Fitting a nanobody to the helical surface of FliS

A surface built from helices presents a mixed chemical problem. Hydrocarbon side chains that favor burial lie beside amides and carboxylates, which need new partners if they give up their water, and a binder has to accommodate both. Our target was such a surface on the flagellar export chaperone FliS from Nocardioidaceae, and our binder was a nanobody of 122 residues. Nothing here was measured: every structure and every effect was predicted.

The target sequence was: MNALTAHAAYQSNAVSTASPARLLVMLLERLVLDVERGRGAQQLGDWESAHKHLIHAQDIVLELESSLQVDKMQGGAELAALYAFLRNQLVQANIRRDPQLSTEALGLAQQMCDTWREAAMAAAIQ

The starting nanobody was: EVQLVESGGGVVQPGRSLRLSCAASGFSVSSYAMHWVRQAPGKGLEWIGNIDSGGYTNYNPSLKSLVTISRDDSTNTLYLQMNSLRAEDTAIYYCARLRVDIEIGQLIMDSWGKGTLVTVSS

A model of the two together, with the target as the first chain:
Amino acid sequence: MNALTAHAAYQSNAVSTASPARLLVMLLERLVLDVERGRGAQQLGDWESAHKHLIHAQDIVLELESSLQVDKMQGGAELAALYAFLRNQLVQANIRRDPQLSTEALGLAQQMCDTWREAAMAAAIQ
Amino acid sequence: EVQLVESGGGVVQPGRSLRLSCAASGFSVSSYAMHWVRQAPGKGLEWIGNIDSGGYTNYNPSLKSLVTISRDDSTNTLYLQMNSLRAEDTAIYYCARLRVDIEIGQLIMDSWGKGTLVTVSS
């Protein structure tokens, strides 16, 4: 499933029953999975599969960027800078076929995902 | 009541080092991923790097050998150490906290400071 298909599914779920937080976490988890799979494919020399996964990861980051209301949010410009960096890192990881760049991108994607999990854990306890 | 106050900027000569500070109040810097970004004159914001709640750092590869991010939990302060400064490092530097707003389902980058200006000039 490519990022355009994931985008359509994301919007469909938002119309039906999924909460905004649930949709965000699904998108972040898919991003982590795509980068993991892309890096794994790079390590095996499977460049076609690596390209597919890393392109899908880039499309997810673009969706995050496009949903951002930079002028209406405190810190929106800073978040946009983070997303732009991550998207460019994924582009470079793919073009240069460099699993180290994928590893660095994965670390950032995982931190974003963990930030959500920590917030959900804090809310459930208290 | 969340506040981030950047400081430590100034005019420095190329090749020198500078440490920027970000004093936080209203939350613990050890509980969040903390980020540094900068904006050079006439440019958009550029992401520098971060330190997460576990102390692990990530850096923009173009700056990786020139910067170090750290924090001091006892003073609730985030730091950016910059070495071998170049004219292109002239910028306003901002710190930010990454969090989630569960109700709107959005990552939020909290940036409450005015930044600290670094001017690298010979």

Residues are numbered sequentially along each chain, without an antibody numbering scheme. Each variant was built on the best design up to that point, which I will call the working design, and compared with it.

We begin with L98S+S111H, both in the third binding loop, CDR3. Leu98 had rested against target Thr115, while Ser111 had hydrogen-bonded to target Glu78 and made a backbone hydrogen bond with Gln74. With both substitutions applied, predicted binding was reduced. The variant could not be placed reliably on the target. Losing either the nonpolar contact or the small hydroxyl might have been responsible, but the two cannot be separated.

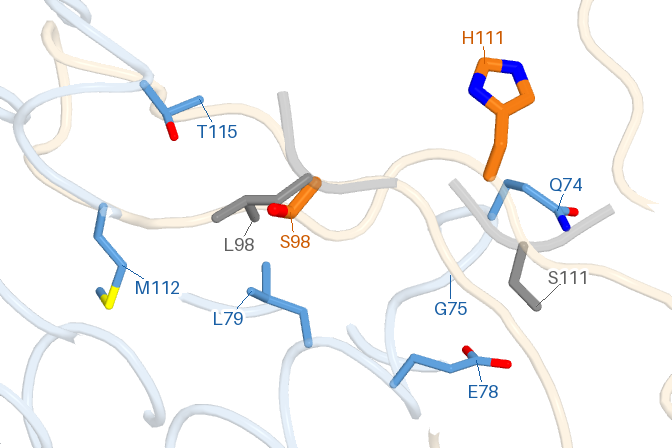
L98S+S111H is overlaid on the earlier pose near target Gln74, Glu78 and Thr115, with old side chains gray, new ones orange and target residues blue. Each close-up shows one of several predicted models, with close polar atoms joined by dashes; the description keeps to bonds found in a majority of the models.

Next came M109D, at a CDR3 methionine that lay against target Gly75, Glu78, Leu79 and Leu82. This variant's computed affinity sank far below that of the working design. No dependable structure emerged, but a carboxylate would probably be poorly suited to a spot lined with leucines and an already negative glutamate.

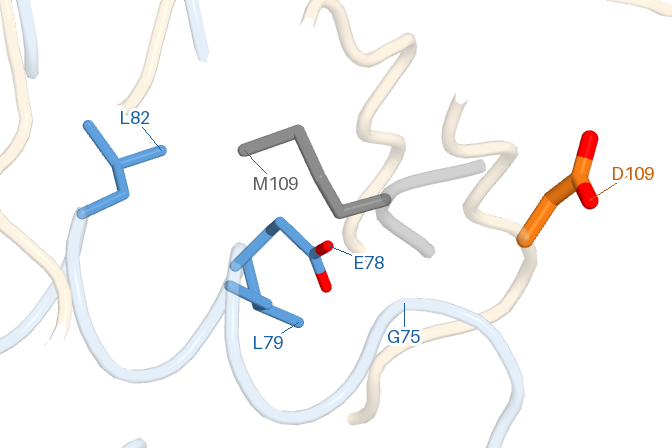
M109D is superimposed on the earlier pose beside target Gly75, Glu78, Leu79 and Leu82.

M109Y offered the same patch an aromatic ring in place of methionine. Following this substitution, the nanobody was expected to bind less tightly. Its placement was again uncertain. Tyrosine cost less than aspartate, perhaps because it retained nonpolar surface, although a rigid ring may not follow the contours as methionine can.

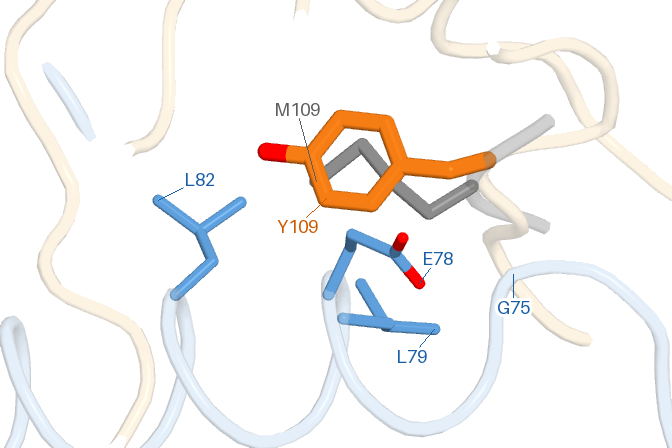
M109Y is shown with target Gly75, Glu78, Leu79 and Leu82.

A33L+I102L changed two loops. Ala33 in CDR1 had no lasting contact with the target, and Ile102 in CDR3 touched target Ala21 and Ala119. For predicted binding, the pair was highly beneficial, and this became the working design. Leu33 reached target Gln111, while Leu102 kept both alanine contacts and added target Trp116. Either leucine, or both, may have helped by filling space at the interface.

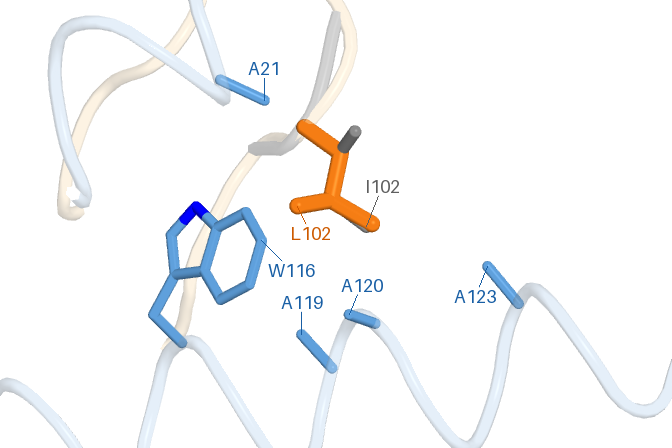
I102L appears among target Ala21, Trp116, Ala119, Ala120 and Ala123.

R99Y replaced a CDR3 arginine that only grazed target Thr115. With this change, modelled affinity decreased. Tyrosine made equally little contact, but binder Leu107 lost its packing against target Leu79. The cost may therefore have been indirect, passed along through the shape of the loop.

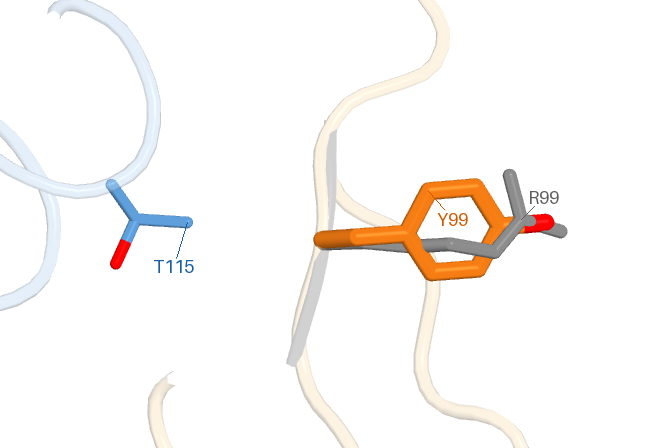
R99Y is shown beside target Thr115.

L33V shortened the binder leucine that now lay on target Gln111. Per the model, binding moved sharply downward. Valine still touched Gln111, but a hydrogen bond between binder Ser53 and target Glu118 disappeared. Valine branches closer to the backbone than leucine does, and it may have supported the neighboring loop less well.

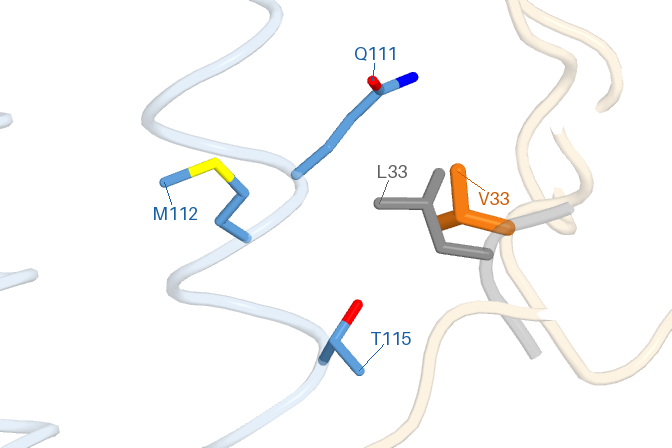
L33V is seen with target Gln111, Met112 and Thr115.

I108E put a charge on a CDR3 position that had merely brushed target Met73. With it applied, predicted binding was greatly reduced, and no trustworthy pose was found. So light a contact hardly explains the loss. Possibly the isoleucine helped organize the loop, or the glutamate was costly to withdraw from water.

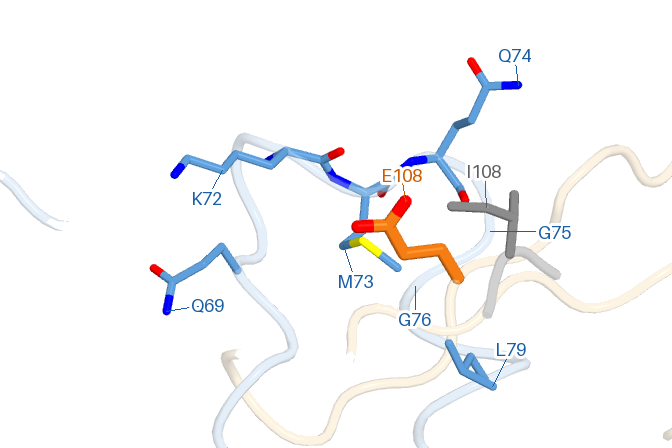
I108E is laid onto the earlier pose near target Gln69, Lys72, Met73 and Leu79.

N58I took us to CDR2, where Asn58 made only glancing contact with target Glu104, Gly107, Leu108 and Gln111. The variant's predicted affinity rose above that of the working design, and the substitution was kept. Ile58 settled against target Gly107, Leu108 and Gln111. A glycine leaves a shallow hollow on a helix, and a nonpolar side chain probably covered this one and the adjoining leucine better than an amide did.

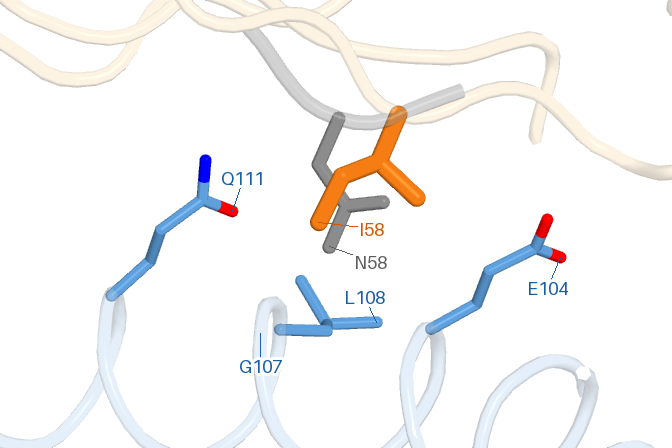
N58I is drawn with target Glu104, Gly107, Leu108 and Gln111.

D110R reversed the charge of a CDR3 aspartate with no persistent target contact. Following this substitution, the nanobody was expected to bind far less tightly. The bound arrangement was unresolved, and the contacts offer no explanation. One possibility is that the aspartate steadied the base of the loop.

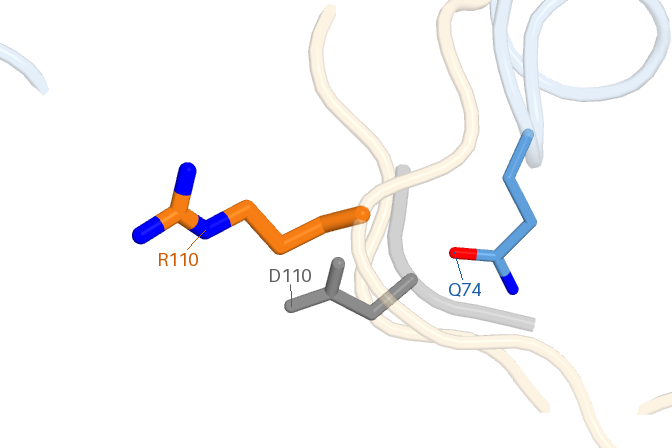
D110R is overlaid on the earlier pose near target Gln74.

D52G+G105P altered both CDR2 and CDR3. Asp52 had packed against target Gln111 and hydrogen-bonded to it, while Gly105 had skimmed target Pro20, Ala21 and Leu24. For computed binding, the combination was strongly detrimental. Proline packed against those residues and target Trp116, and other CDR3 contacts formed, but Gly52 scarcely reached Gln111. The missing hydrogen bond, the backbone restriction imposed by proline, or both may have outweighed the added packing.

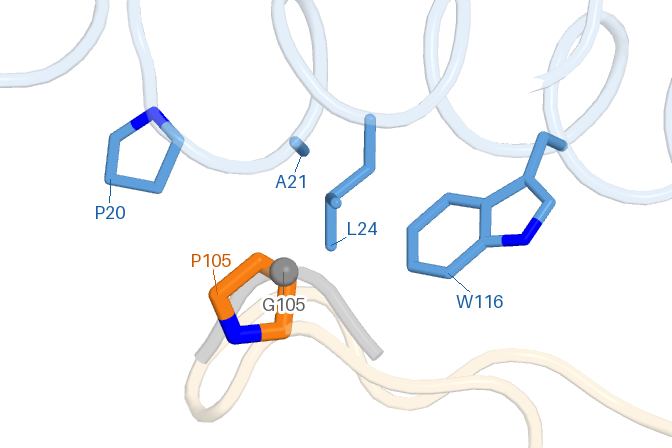
G105P is shown with target Pro20, Ala21, Leu24 and Trp116.

G105Y changed only that glycine, with its faint contacts around target Ala21. In this case, predicted affinity decreased steeply. Tyrosine lay against target Pro20 and Ala21, but despite some gains nearby, binder Leu102 lost its contacts with target Ala21 and Ala119. The ring seems to have displaced a useful neighbor.

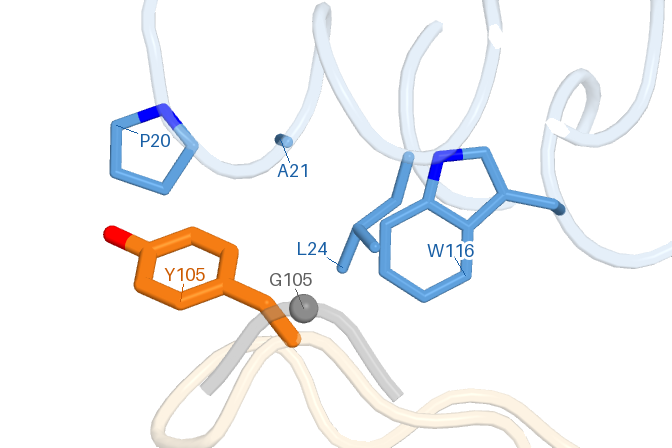
G105Y appears beside target Pro20, Ala21, Leu24 and Trp116.

N50Y replaced a CDR2 asparagine that hydrogen-bonded to target Gln111. Per the model, binding moved a long way downward, and the complex had no reliable structure. Tyrosine can also form hydrogen bonds, but it was probably too long and bulky to reproduce this one.

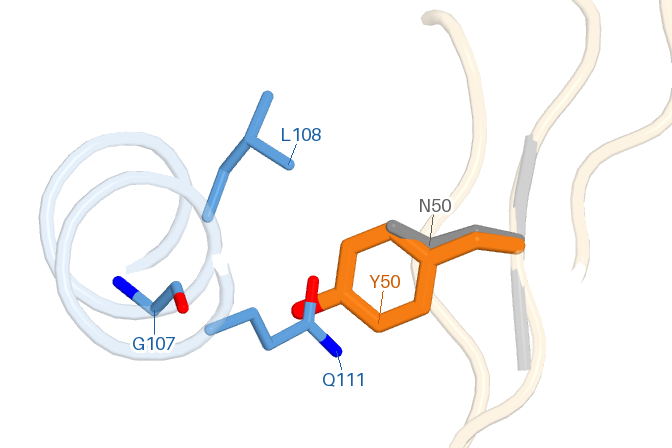
N50Y is superimposed on the earlier pose with target Gly107, Leu108 and Gln111.

L107F enlarged a CDR3 leucine that sat against target Leu79, Tyr83 and Met112. With it applied, predicted binding was enhanced, and the variant became the working design. Phe107 kept target Leu79 and Met112, gave up Tyr83, and reached Leu24, Leu28 and Thr115. This largely hydrophobic pocket apparently had room that the broader ring could fill.

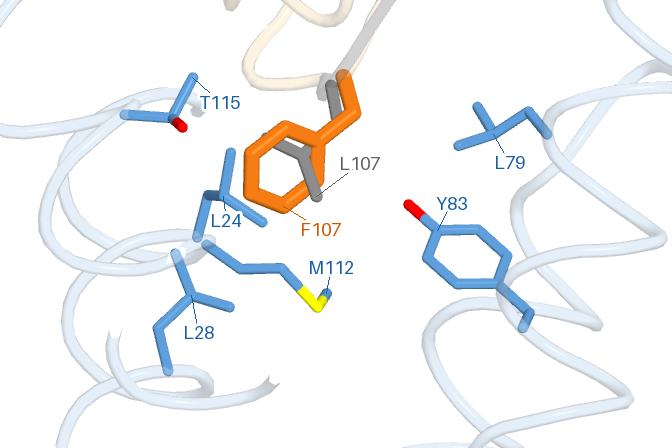
L107F is shown among target Leu24, Leu28, Leu79, Tyr83, Met112 and Thr115.

G105M placed a flexible side chain where the binder's glycine lightly touched target Pro20, Ala21 and Leu24. The variant's computed affinity fell below that of the working design. Methionine packed against those residues and target Trp116, and some contacts formed elsewhere. However, binder Asp52 let go of target Gln111, and binder Leu98 of target Thr115. Together with the proline and tyrosine variants, this suggests that a side chain here gained local contact at the expense of the overall fit.

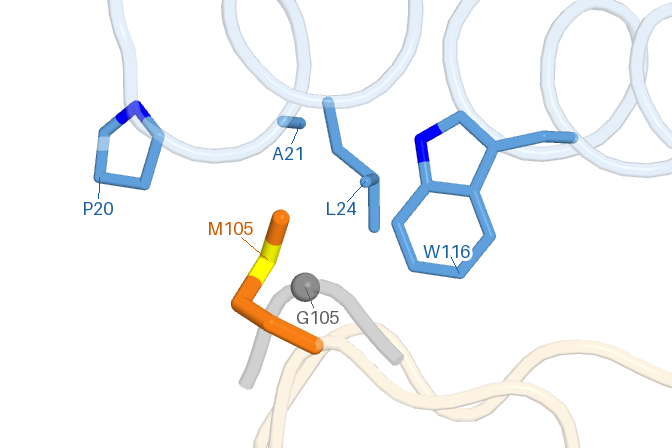
G105M is seen with target Pro20, Ala21, Leu24 and Trp116.

S31Y changed a CDR1 serine just within reach of target Glu118. Following this substitution, the nanobody was expected to bind about as tightly as the working design, which was retained. Tyrosine remained only marginally in contact, although binder Pro61 gained packing against target Gln89. Position 31 probably lay too near the rim for the ring to matter.

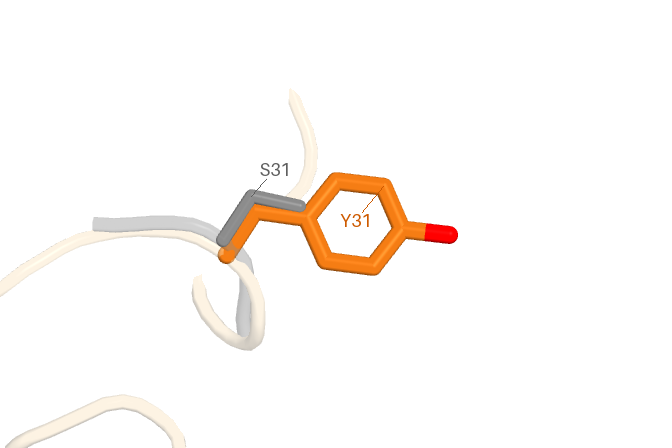
S31Y is shown with no target residue close enough to draw.

L102F enlarged the binder leucine resting on target Ala21, Trp116 and Ala119. For predicted binding, it was essentially neutral, so leucine stayed. Phenylalanine kept those contacts and added target Ala120, and among other gains, binder Gln106 hydrogen-bonded to the backbone of target Leu64. Leucine may already have supplied most of the useful burial.

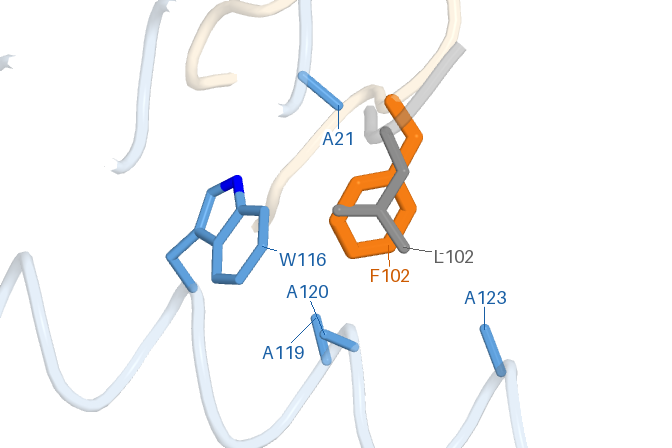
L102F is drawn with target Ala21, Trp116, Ala119, Ala120 and Ala123.

N50Y was then made in the design carrying Phe107, again replacing the asparagine bonded to target Gln111. In this setting too, modelled affinity decreased greatly, with no dependable pose. The changed packing in CDR3 had apparently done nothing to make room for tyrosine in CDR2.

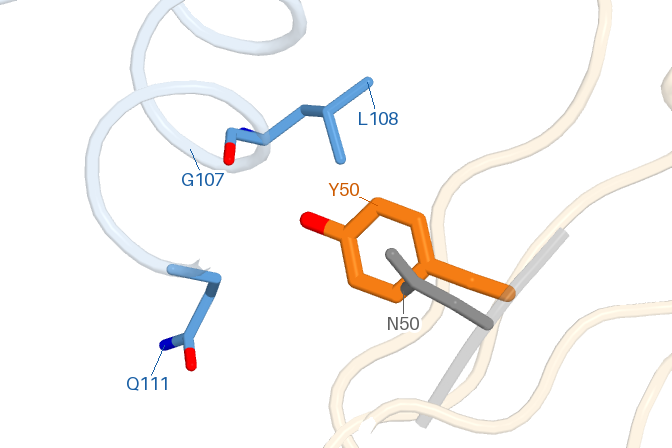
N50Y appears beside target Gly107, Leu108 and Gln111.

The best design overall thus carried A33L+N58I+I102L+L107F. It was predicted to bind far better than the starting nanobody, and its interface was modelled with confidence.

Its sequence was: EVQLVESGGGVVQPGRSLRLSCAASGFSVSSYLMHWVRQAPGKGLEWIGNIDSGGYTIYNPSLKSLVTISRDDSTNTLYLQMNSLRAEDTAIYYCARLRVDLEIGQFIMDSWGKGTLVTVSS

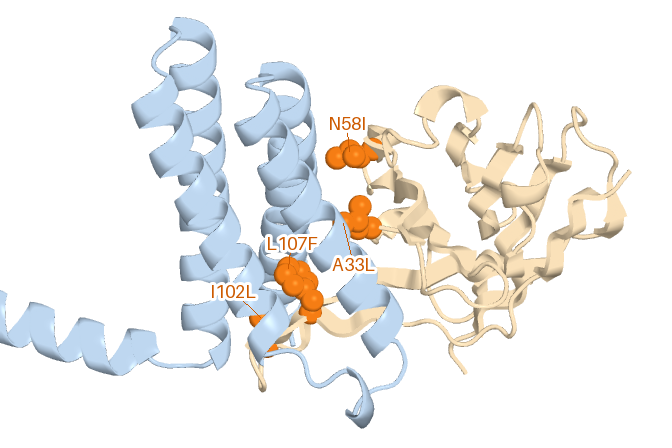
The whole final complex is shown with the target pale blue, the binder pale orange and the side chains that differ from the start as orange spheres.

So what did this target want from a binder? The predictions favored a well-fitted hydrophobic CDR3, with phenylalanine at 107 among target Leu24, Leu28, Leu79 and Met112, leucine or phenylalanine at 102 beside target Trp116, and flexible methionine at 109 against target Leu79 and Leu82. Around target Gln111 they favored a mixture, with binder Leu33 and Ile58 providing packing and the short polar Asn50 and Asp52 providing hydrogen bonds. Binder Leu98 on target Thr115 and binder Ser111 on target Glu78 were best retained, though they were only tested together. The framework also took part, including Trp47 on target Leu82 and Phe85 and a salt bridge from Lys64 to target Glu104, but it was never varied.

Within the binder, the predictions argued against negative charge at 108 or 109, tyrosine at 50, 99 or 109, valine at 33, and arginine in place of Asp110. They also favored leaving Gly105 without a side chain. Above all, they favored nonpolar groups that filled available space while preserving the hydrogen bonds to target Gln111 and the seating of CDR3.